# Side-chain swaps in a nanobody against a MoaD family protein

The target is a MoaD family protein from the TACK group of archaea, possibly one domain of a longer chain.

Target sequence: MRVNVKFHAFYKDVAGTDHVTFEMPEGSTVLDLLRAIEERFEGFRGKLIDRKVGSRSYILVRRGEWPGMEDALEDGDEFSLFPPLGGG

The binder is a nanobody (VHH) of 122 residues.

Starting sequence: QVQLQESGGGSVQAGGSLKLSCAASGRTSIIFVMGWFRQAPGQDREFVATIFIGGDTEYADSVKGRFTISRDNAKNTGYLQMNSLKPEDTAVYYCAAIVLNLRTGEFTYDYWGQGTQVTVSS

Predicted complex (target, then binder):
Amino acid sequence: MRVNVKFHAFYKDVAGTDHVTFEMPEGSTVLDLLRAIEERFEGFRGKLIDRKVGSRSYILVRRGEWPGMEDALEDGDEFSLFPPLGGG
Amino acid sequence: QVQLQESGGGSVQAGGSLKLSCAASGRTSIIFVMGWFRQAPGQDREFVATIFIGGDTEYADSVKGRFTISRDNAKNTGYLQMNSLKPEDTAVYYCAAIVLNLRTGEFTYDYWGQGTQVTVSS
Repeated sequence: MRVNVKFHAFYKDVAGTDHVTFEMPEGSTVLDLLRAIEERFEGFRGKLIDRKVGSRSYILVRRGEWPGMEDALEDGDEFSLFPPLGGG
Repeated sequence: QVQLQESGGGSVQAGGSLKLSCAASGRTSIIFVMGWFRQAPGQDREFVATIFIGGDTEYADSVKGRFTISRDNAKNTGYLQMNSLKPEDTAVYYCAAIVLNLRTGEFTYDYWGQGTQVTVSS
């Protein structure tokens, strides 16, 4: 299944792009997506799984909502990833 | 263009309480994430608290147990209840937000208010 990720603010520079599409196995979770982002983009390595960048959390959004880590991914999902508020 | 307006600042004695408000203008925009930051003279701006649209919160260690961040989505307004205030809490307090425009579906990141002064006397 295909899942889209959009990078916002300085995360575009960290990723080197403003978006990416992942092919994810059926039954994958939001946590699995975060792991895939860390694996593909060195600038995120070690930074997404525990929700913190330093002492503050980054922001992950799906369809205007904050998804749970164990939520199932759906084909055609779109996520937005923002740095912690006040970072830019 | 959305504006954030802080209110509720002022002077109190140590041990006192204040409640700050941050209102976003515009009925087609919502605060998706809202936070409070503070800056004392000659110091860097410091994170205080964040509240997410789903209600989850985060606090700086220096304010945990004393400050409570909250939001009223119907009023597009966030709040910071500050209890057990100390002289070290003296600063200009800024709200900042990620705002979603409901008409366009676009987010504005790091939108800032103008600040409100909080002064805590010994």

Numbering runs sequentially along each chain rather than by an antibody scheme. The target's site includes strand residues I59, V61 and F82, loop stretches S55–Y58 and R63–W66, and the tail P83–G88. All structures and binding effects here are computed; none is measured.

The starting binder sets CDR1 against target I59, V61 and G64, CDR2 against target S57, I59 and W66, and CDR3 along target F82 and the tail. Each mutant is made from, and compared with, the reference: the best design so far.

## I98L and D110E

With I98L and D110E in CDR3, the mutant is predicted to bind much more tightly. L98 keeps the contact with target F82 and adds I59, perhaps because leucine branches farther from the backbone. The longer E110 hydrogen-bonds to the target backbone at G87 as well as G86 and G88.

Binder V33 gains target L85 and binder I53 gains target W66, while binder F52 loses target I59 and binder A96 loses target L85. Neither swap is tested alone, and both enter the reference.

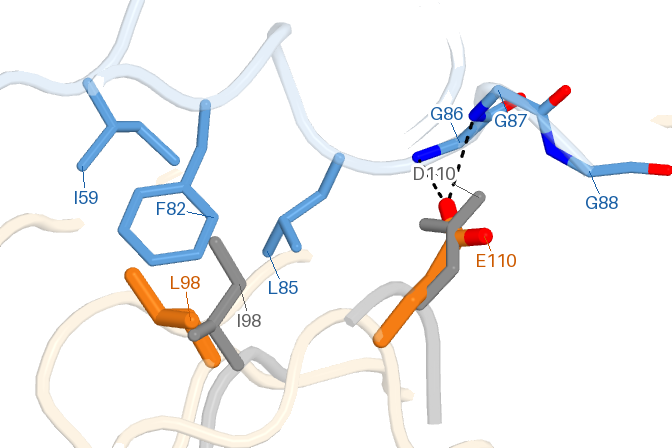
D110E and I98L beside target I59, F82 and L85–G88, with old side chains gray, new ones orange and target residues blue. Throughout, dashed lines are the polar contacts of just the one model drawn; the description keeps to bonds found in a majority of the models.

## I53V and A97T

Much weaker binding is predicted for I53V with A97T. In the reference, CDR2's I53 rests on target W66, and CDR3's A97 only grazes target L85. Valine shortens the reach and threonine adds polar bulk, but the mutant has no reliable pose to show which matters.

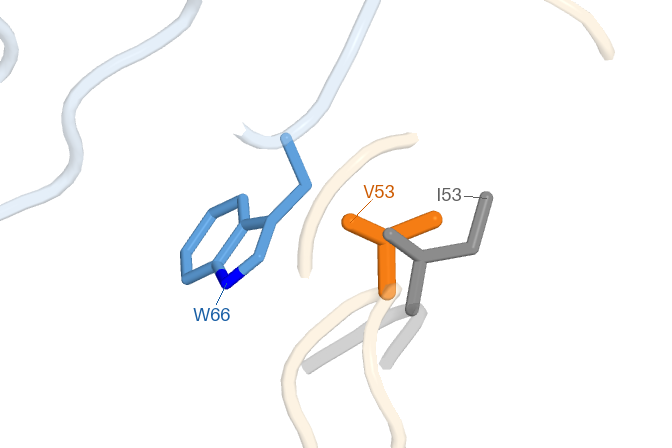
I53V near target W66, overlaid on the reference pose.

## E58R and F107W

The E58R, F107W mutant is predicted to bind far more weakly. CDR2's E58 forms a salt bridge with target K52, lies against R56 and hydrogen-bonds to S57; R58 merely brushes R56. Binder F47 and T50 also lose target R56. In CDR3, W107 keeps phenylalanine's contacts with target V61, G64 and F82, so charge reversal beside a basic loop is the likelier cause.

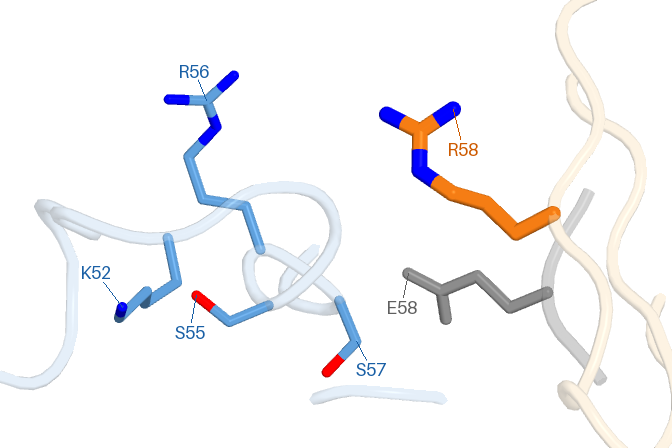
E58R with target K52 and S55–S57.

## V33M, E58Q and F107Y

Together, V33M, E58Q and F107Y are predicted to weaken binding greatly. Methionine lengthens a CDR1 side chain seated against target I59 and L85, glutamine removes the charge paired with target K52, and tyrosine adds a hydroxyl near target V61 and F82. With no trustworthy pose, these effects cannot be separated.

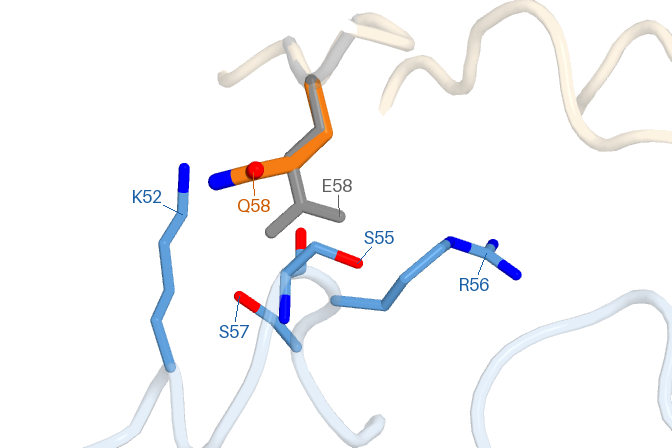
E58Q near target K52 and S55–S57, overlaid on the reference pose.

## F32G and G35R

Predicted binding drops sharply with F32G and G35R in CDR1. Glycine removes the ring covering target V61, G64 and E65, while arginine puts a large charged group near target L85. Either could explain why no convincing pose emerges.

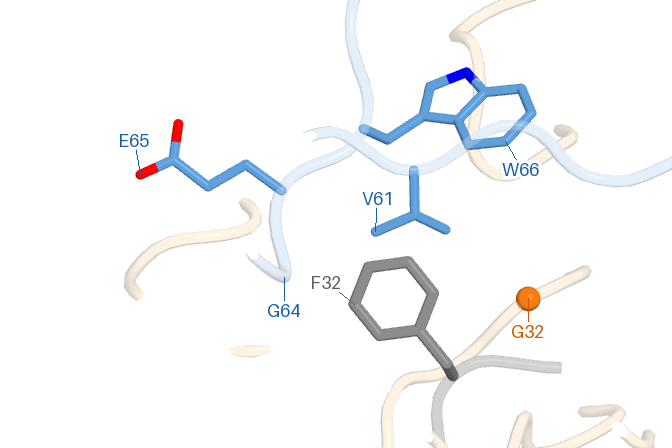
F32G with target V61 and G64–W66.

## V33A, F52G and E58L

Combining V33A, F52G and E58L gives a mutant predicted to bind far more weakly. Its pose is uncertain. The first two swaps strip side-chain surface from target I59, L85, S57 and W66, and leucine cannot supply glutamate's salt bridge or hydrogen bonds.

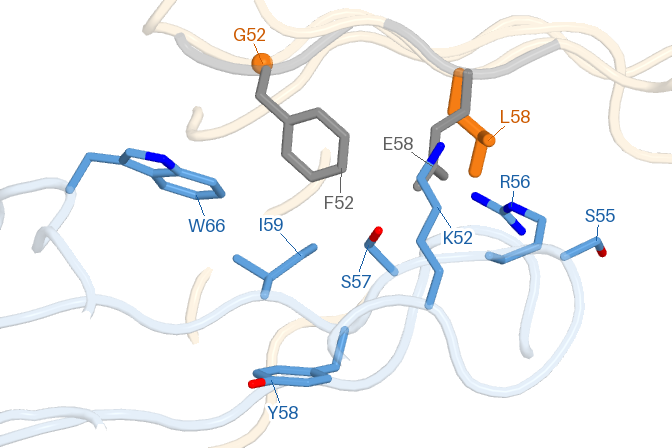
E58L and F52G near target K52, S55–I59 and W66, overlaid on the reference pose.

## F52L and E110D

F52L with E110D is predicted to bind more weakly. L52 keeps target W66 but loses S57. The shorter D110 lies against target L85 and hydrogen-bonds only to G86, giving up G87 and G88. Binder T50 also loses its hydrogen bond to target R56, and binder I53 leaves target W66, suggesting a looser CDR2.

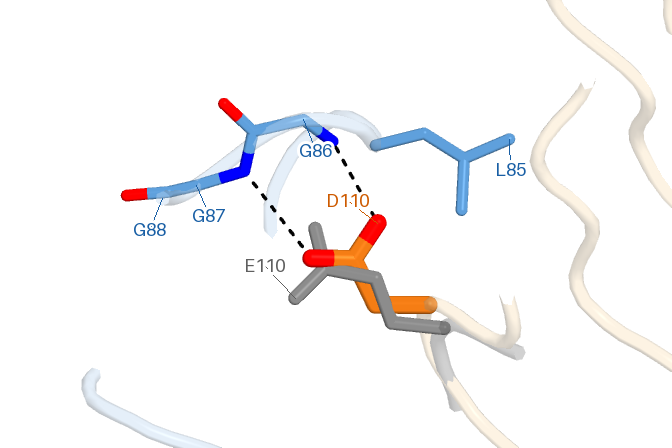
E110D along target L85–G88.

## A97V and Y109W

A97V plus Y109W brings a large predicted loss of binding. CDR3's Y109 nestles among target A9, F82, P83 and L85 and hydrogen-bonds to the backbone of P83 and P84. Tryptophan is larger and lacks the hydroxyl, and valine may crowd target L85. No dependable pose is available to check either idea.

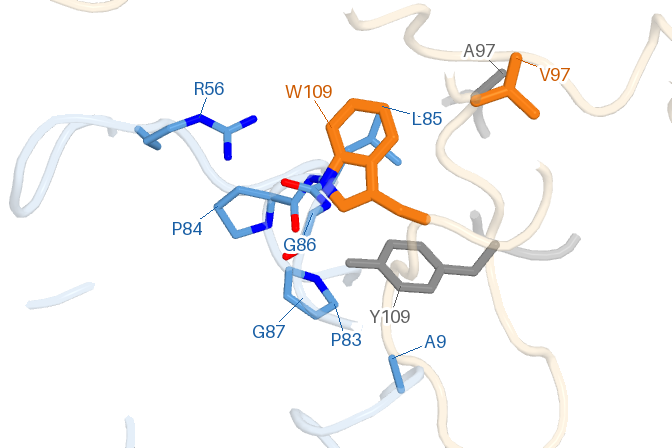
Y109W and A97V near target A9, R56 and P83–G87, overlaid on the reference pose.

## F52Y, Y109W and E110T

The mutant carrying F52Y, Y109W and E110T is predicted to bind much more weakly, with no settled pose. Tyrosine adds a hydroxyl near target S57 and W66, tryptophan again replaces the well-connected Y109, and threonine removes the carboxylate facing the target's terminal glycines.

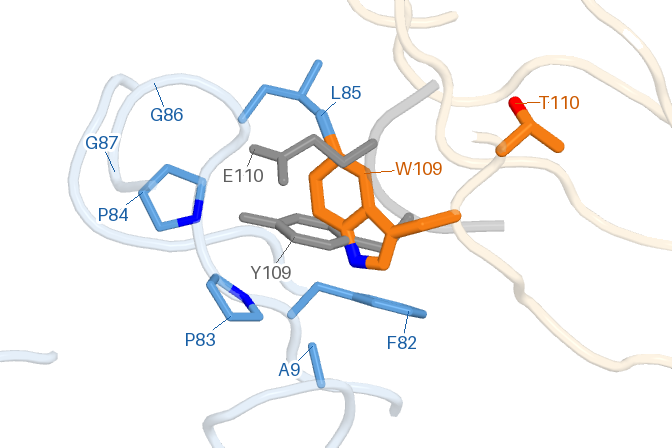
Y109W and E110T with target A9 and F82–G87.

## L100E, R103D and E110D

With L100E, R103D and E110D in CDR3, the mutant is predicted to bind more tightly. L100 only skims target G64, whereas E100 lies along target R63, forms a salt bridge with it and hydrogen-bonds to the G64 backbone. R103 has no steady contact; D103 lightly touches target R63. Binder F107 gains target S80.

D110 trades hydrogen bonds to target G87 and G88 for packing on L85 and G86. Since E110D also appears in a mutant with weaker predicted binding, the acids near target R63 are the more plausible source of the gain, though neither is isolated. All three swaps carry into the new reference.

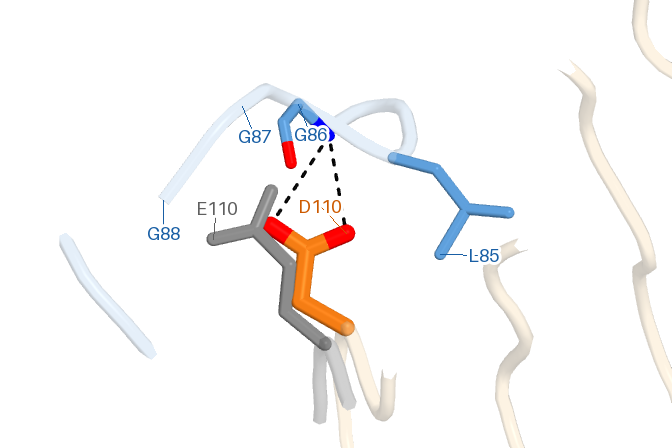
E110D beside target L85–G88.

## E58S, L102N and Y109F

Binding is predicted to be far weaker with E58S, L102N and Y109F. Serine may be too short for glutamate's hydrogen bonds to target S57, and phenylalanine drops a hydroxyl near target P83 and P84. CDR3's L102 has only glancing contact with target R63 and G64. The mutant's pose is unresolved.

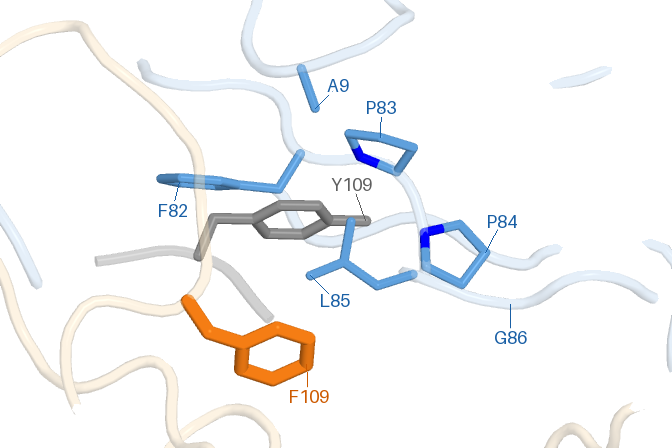
Y109F with target A9 and F82–G86.

## V33I, I53V and L98I

V33I, I53V and L98I together are predicted to bind much more weakly, and yield no reliable pose. All remain hydrophobic but change shape against target I59, W66, F82 and L85. L98I restores the starting residue, which reaches target F82 but not I59. Precise fit seems to matter on this patch.

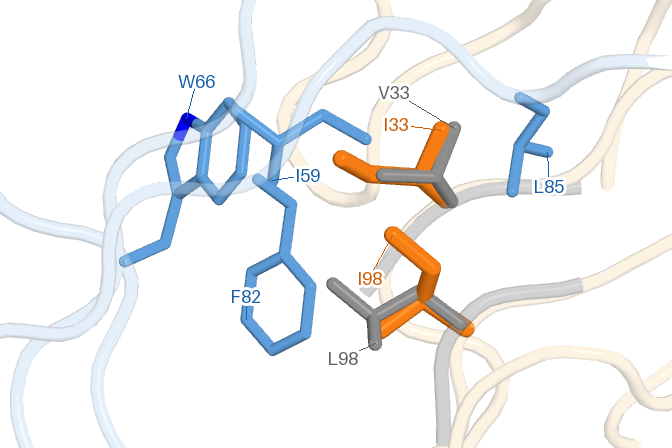
V33I and L98I near target I59, W66, F82 and L85, overlaid on the reference pose.

## F52L and E100L

Pairing F52L with E100L weakens predicted binding markedly. L52 again loses target S57, and L100 has no steady contact, forfeiting the salt bridge to target R63 and the hydrogen bond to G64. Binder I53 loses target W66, and binder F107 loses target S80. This fits a useful role for the acid at 100, although F52L may contribute.

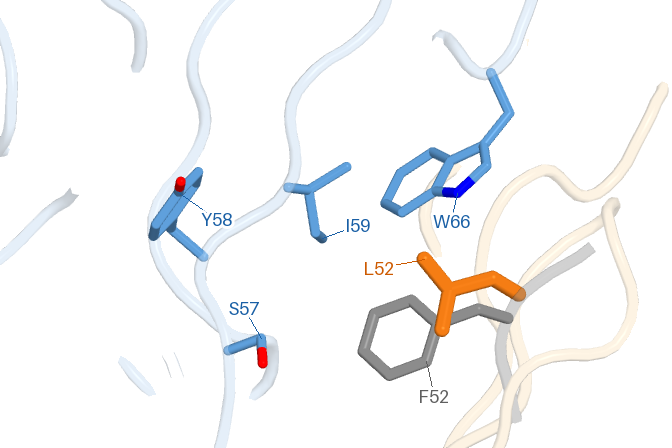
F52L with target S57–I59 and W66.

## F52L and E58Q

The F52L, E58Q mutant is predicted to bind far more weakly and cannot be placed with confidence. Both original residues touch target S57. Glutamine keeps glutamate's length but not its charge, which may matter beside target R56 even though this reference lacks the salt bridge to target K52.

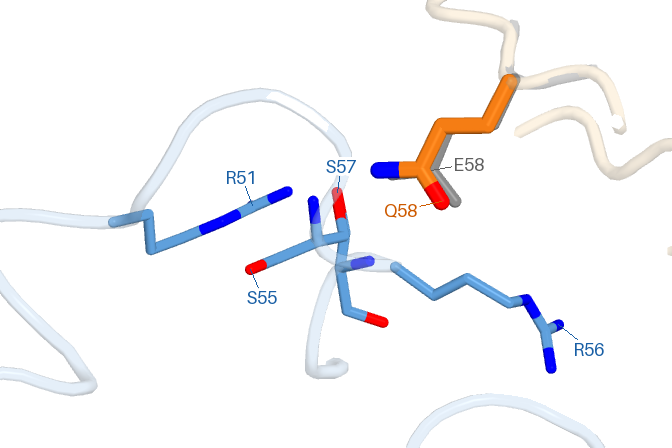
E58Q near target R51 and S55–S57, overlaid on the reference pose.

## T50I, F52Y and E100Y

A steep fall in binding is predicted for T50I, F52Y and E100Y. In CDR2, I50 exchanges a hydrogen bond to target R56 for packing on L85, and Y52 keeps target W66 but loses S57. Y100 rests on target G64 without the salt bridge to R63. The added packing apparently cannot replace the polar contacts.

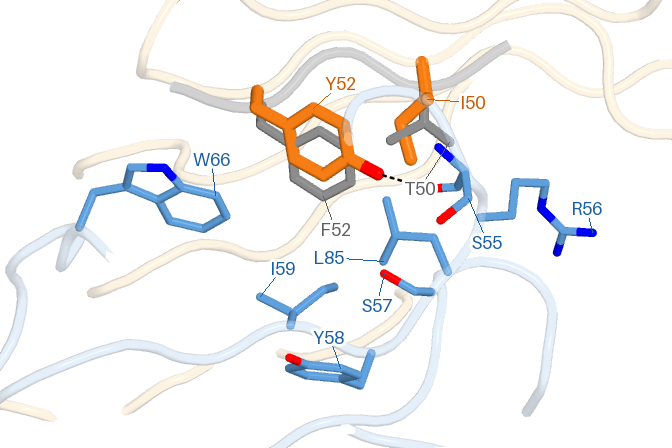
F52Y and T50I with target S55–I59, W66 and L85.

## F52V and D110L

F52V with D110L is predicted to bind much more weakly, leaving the pose in doubt. Valine offers target S57 and W66 less surface than a ring does, and leucine's side chain cannot hydrogen-bond to target G86.

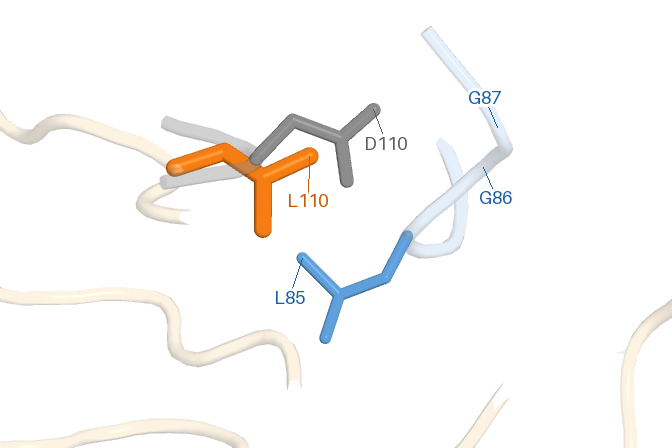
D110L near target L85–G87, overlaid on the reference pose.

## T50R and G105P

For T50R and G105P, the prediction is far weaker binding, with no credible pose. Arginine puts a positive charge where threonine hydrogen-bonds to target R56. G105 scarcely touches target R63, so contacts say little about proline, though it could distort CDR3.

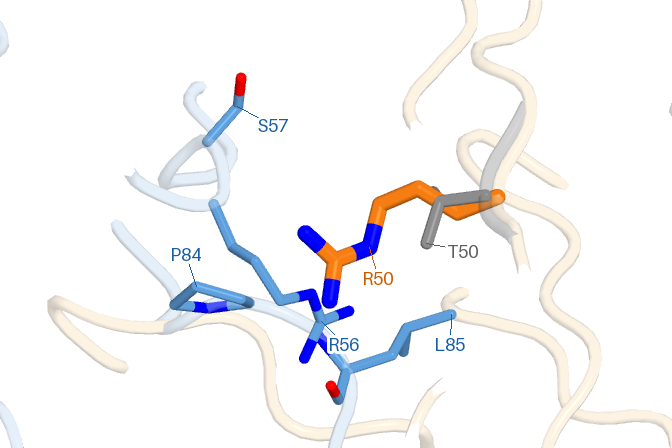
T50R near target R56, S57, P84 and L85, overlaid on the reference pose.

## V33T, T50S and Y109R

The V33T, T50S, Y109R mutant is predicted to bind much more weakly, and its placement is unclear. Threonine brings a hydroxyl against hydrophobic target I59, W66 and L85. Serine keeps a hydroxyl for target R56 but loses a methyl, and arginine replaces the ring beside target F82 and P83 with a charge.

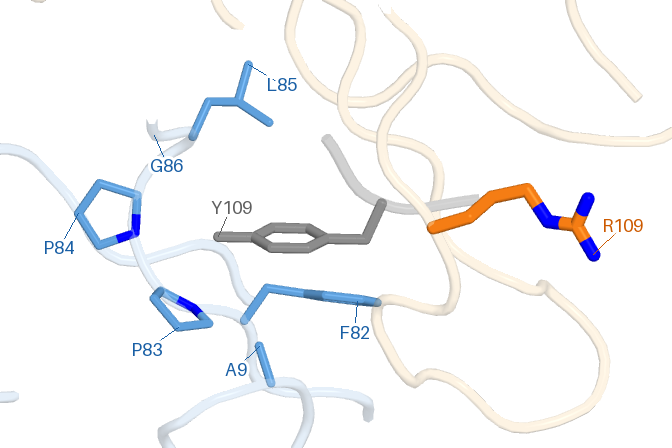
Y109R near target A9 and F82–G86, overlaid on the reference pose.

## The resulting design

The best design overall is the L100E, R103D, E110D mutant. It differs from the start by I98L, L100E and R103D, with position 110 back at aspartate. It is predicted to bind much more tightly than the start, and its modelled interface is moderately confident.

Final sequence: QVQLQESGGGSVQAGGSLKLSCAASGRTSIIFVMGWFRQAPGQDREFVATIFIGGDTEYADSVKGRFTISRDNAKNTGYLQMNSLKPEDTAVYYCAALVENLDTGEFTYDYWGQGTQVTVSS

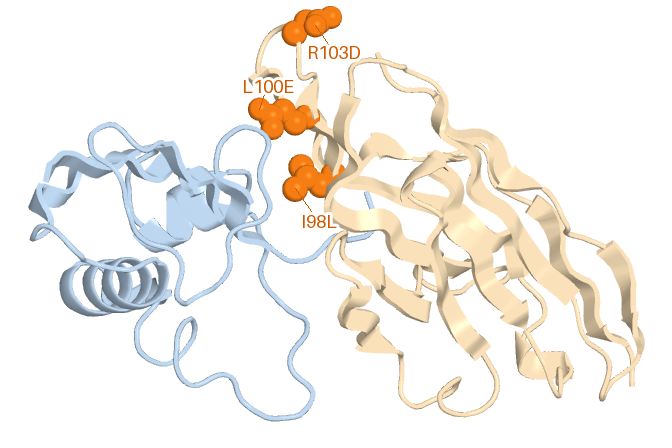
The whole final complex, with the target pale blue, the binder pale orange and side chains that differ from the start as orange spheres.

## What this target wants

Because swaps come in groups, preferences at single positions are inferences. The predictions favor a closely fitted hydrophobic center: binder F32, V33, F52, I53, L98 and F107 over target I59, V61, W66, F82 and L85. Along the target's tail, they favor tyrosine at binder 109 and an acid at 110 for backbone hydrogen bonds, with framework F37 and W112 packing alongside.

At the basic edges, they favor binder E58 and the small polar T50 by target R56 and S57, and binder E100 against target R63, perhaps helped by D103. They disfavor placing arginine near target R56, removing the acids at binder 58, 100 or 110, and replacing the rings at 32, 52 or 109. Even conservative swaps in the hydrophobic center can accompany large predicted losses.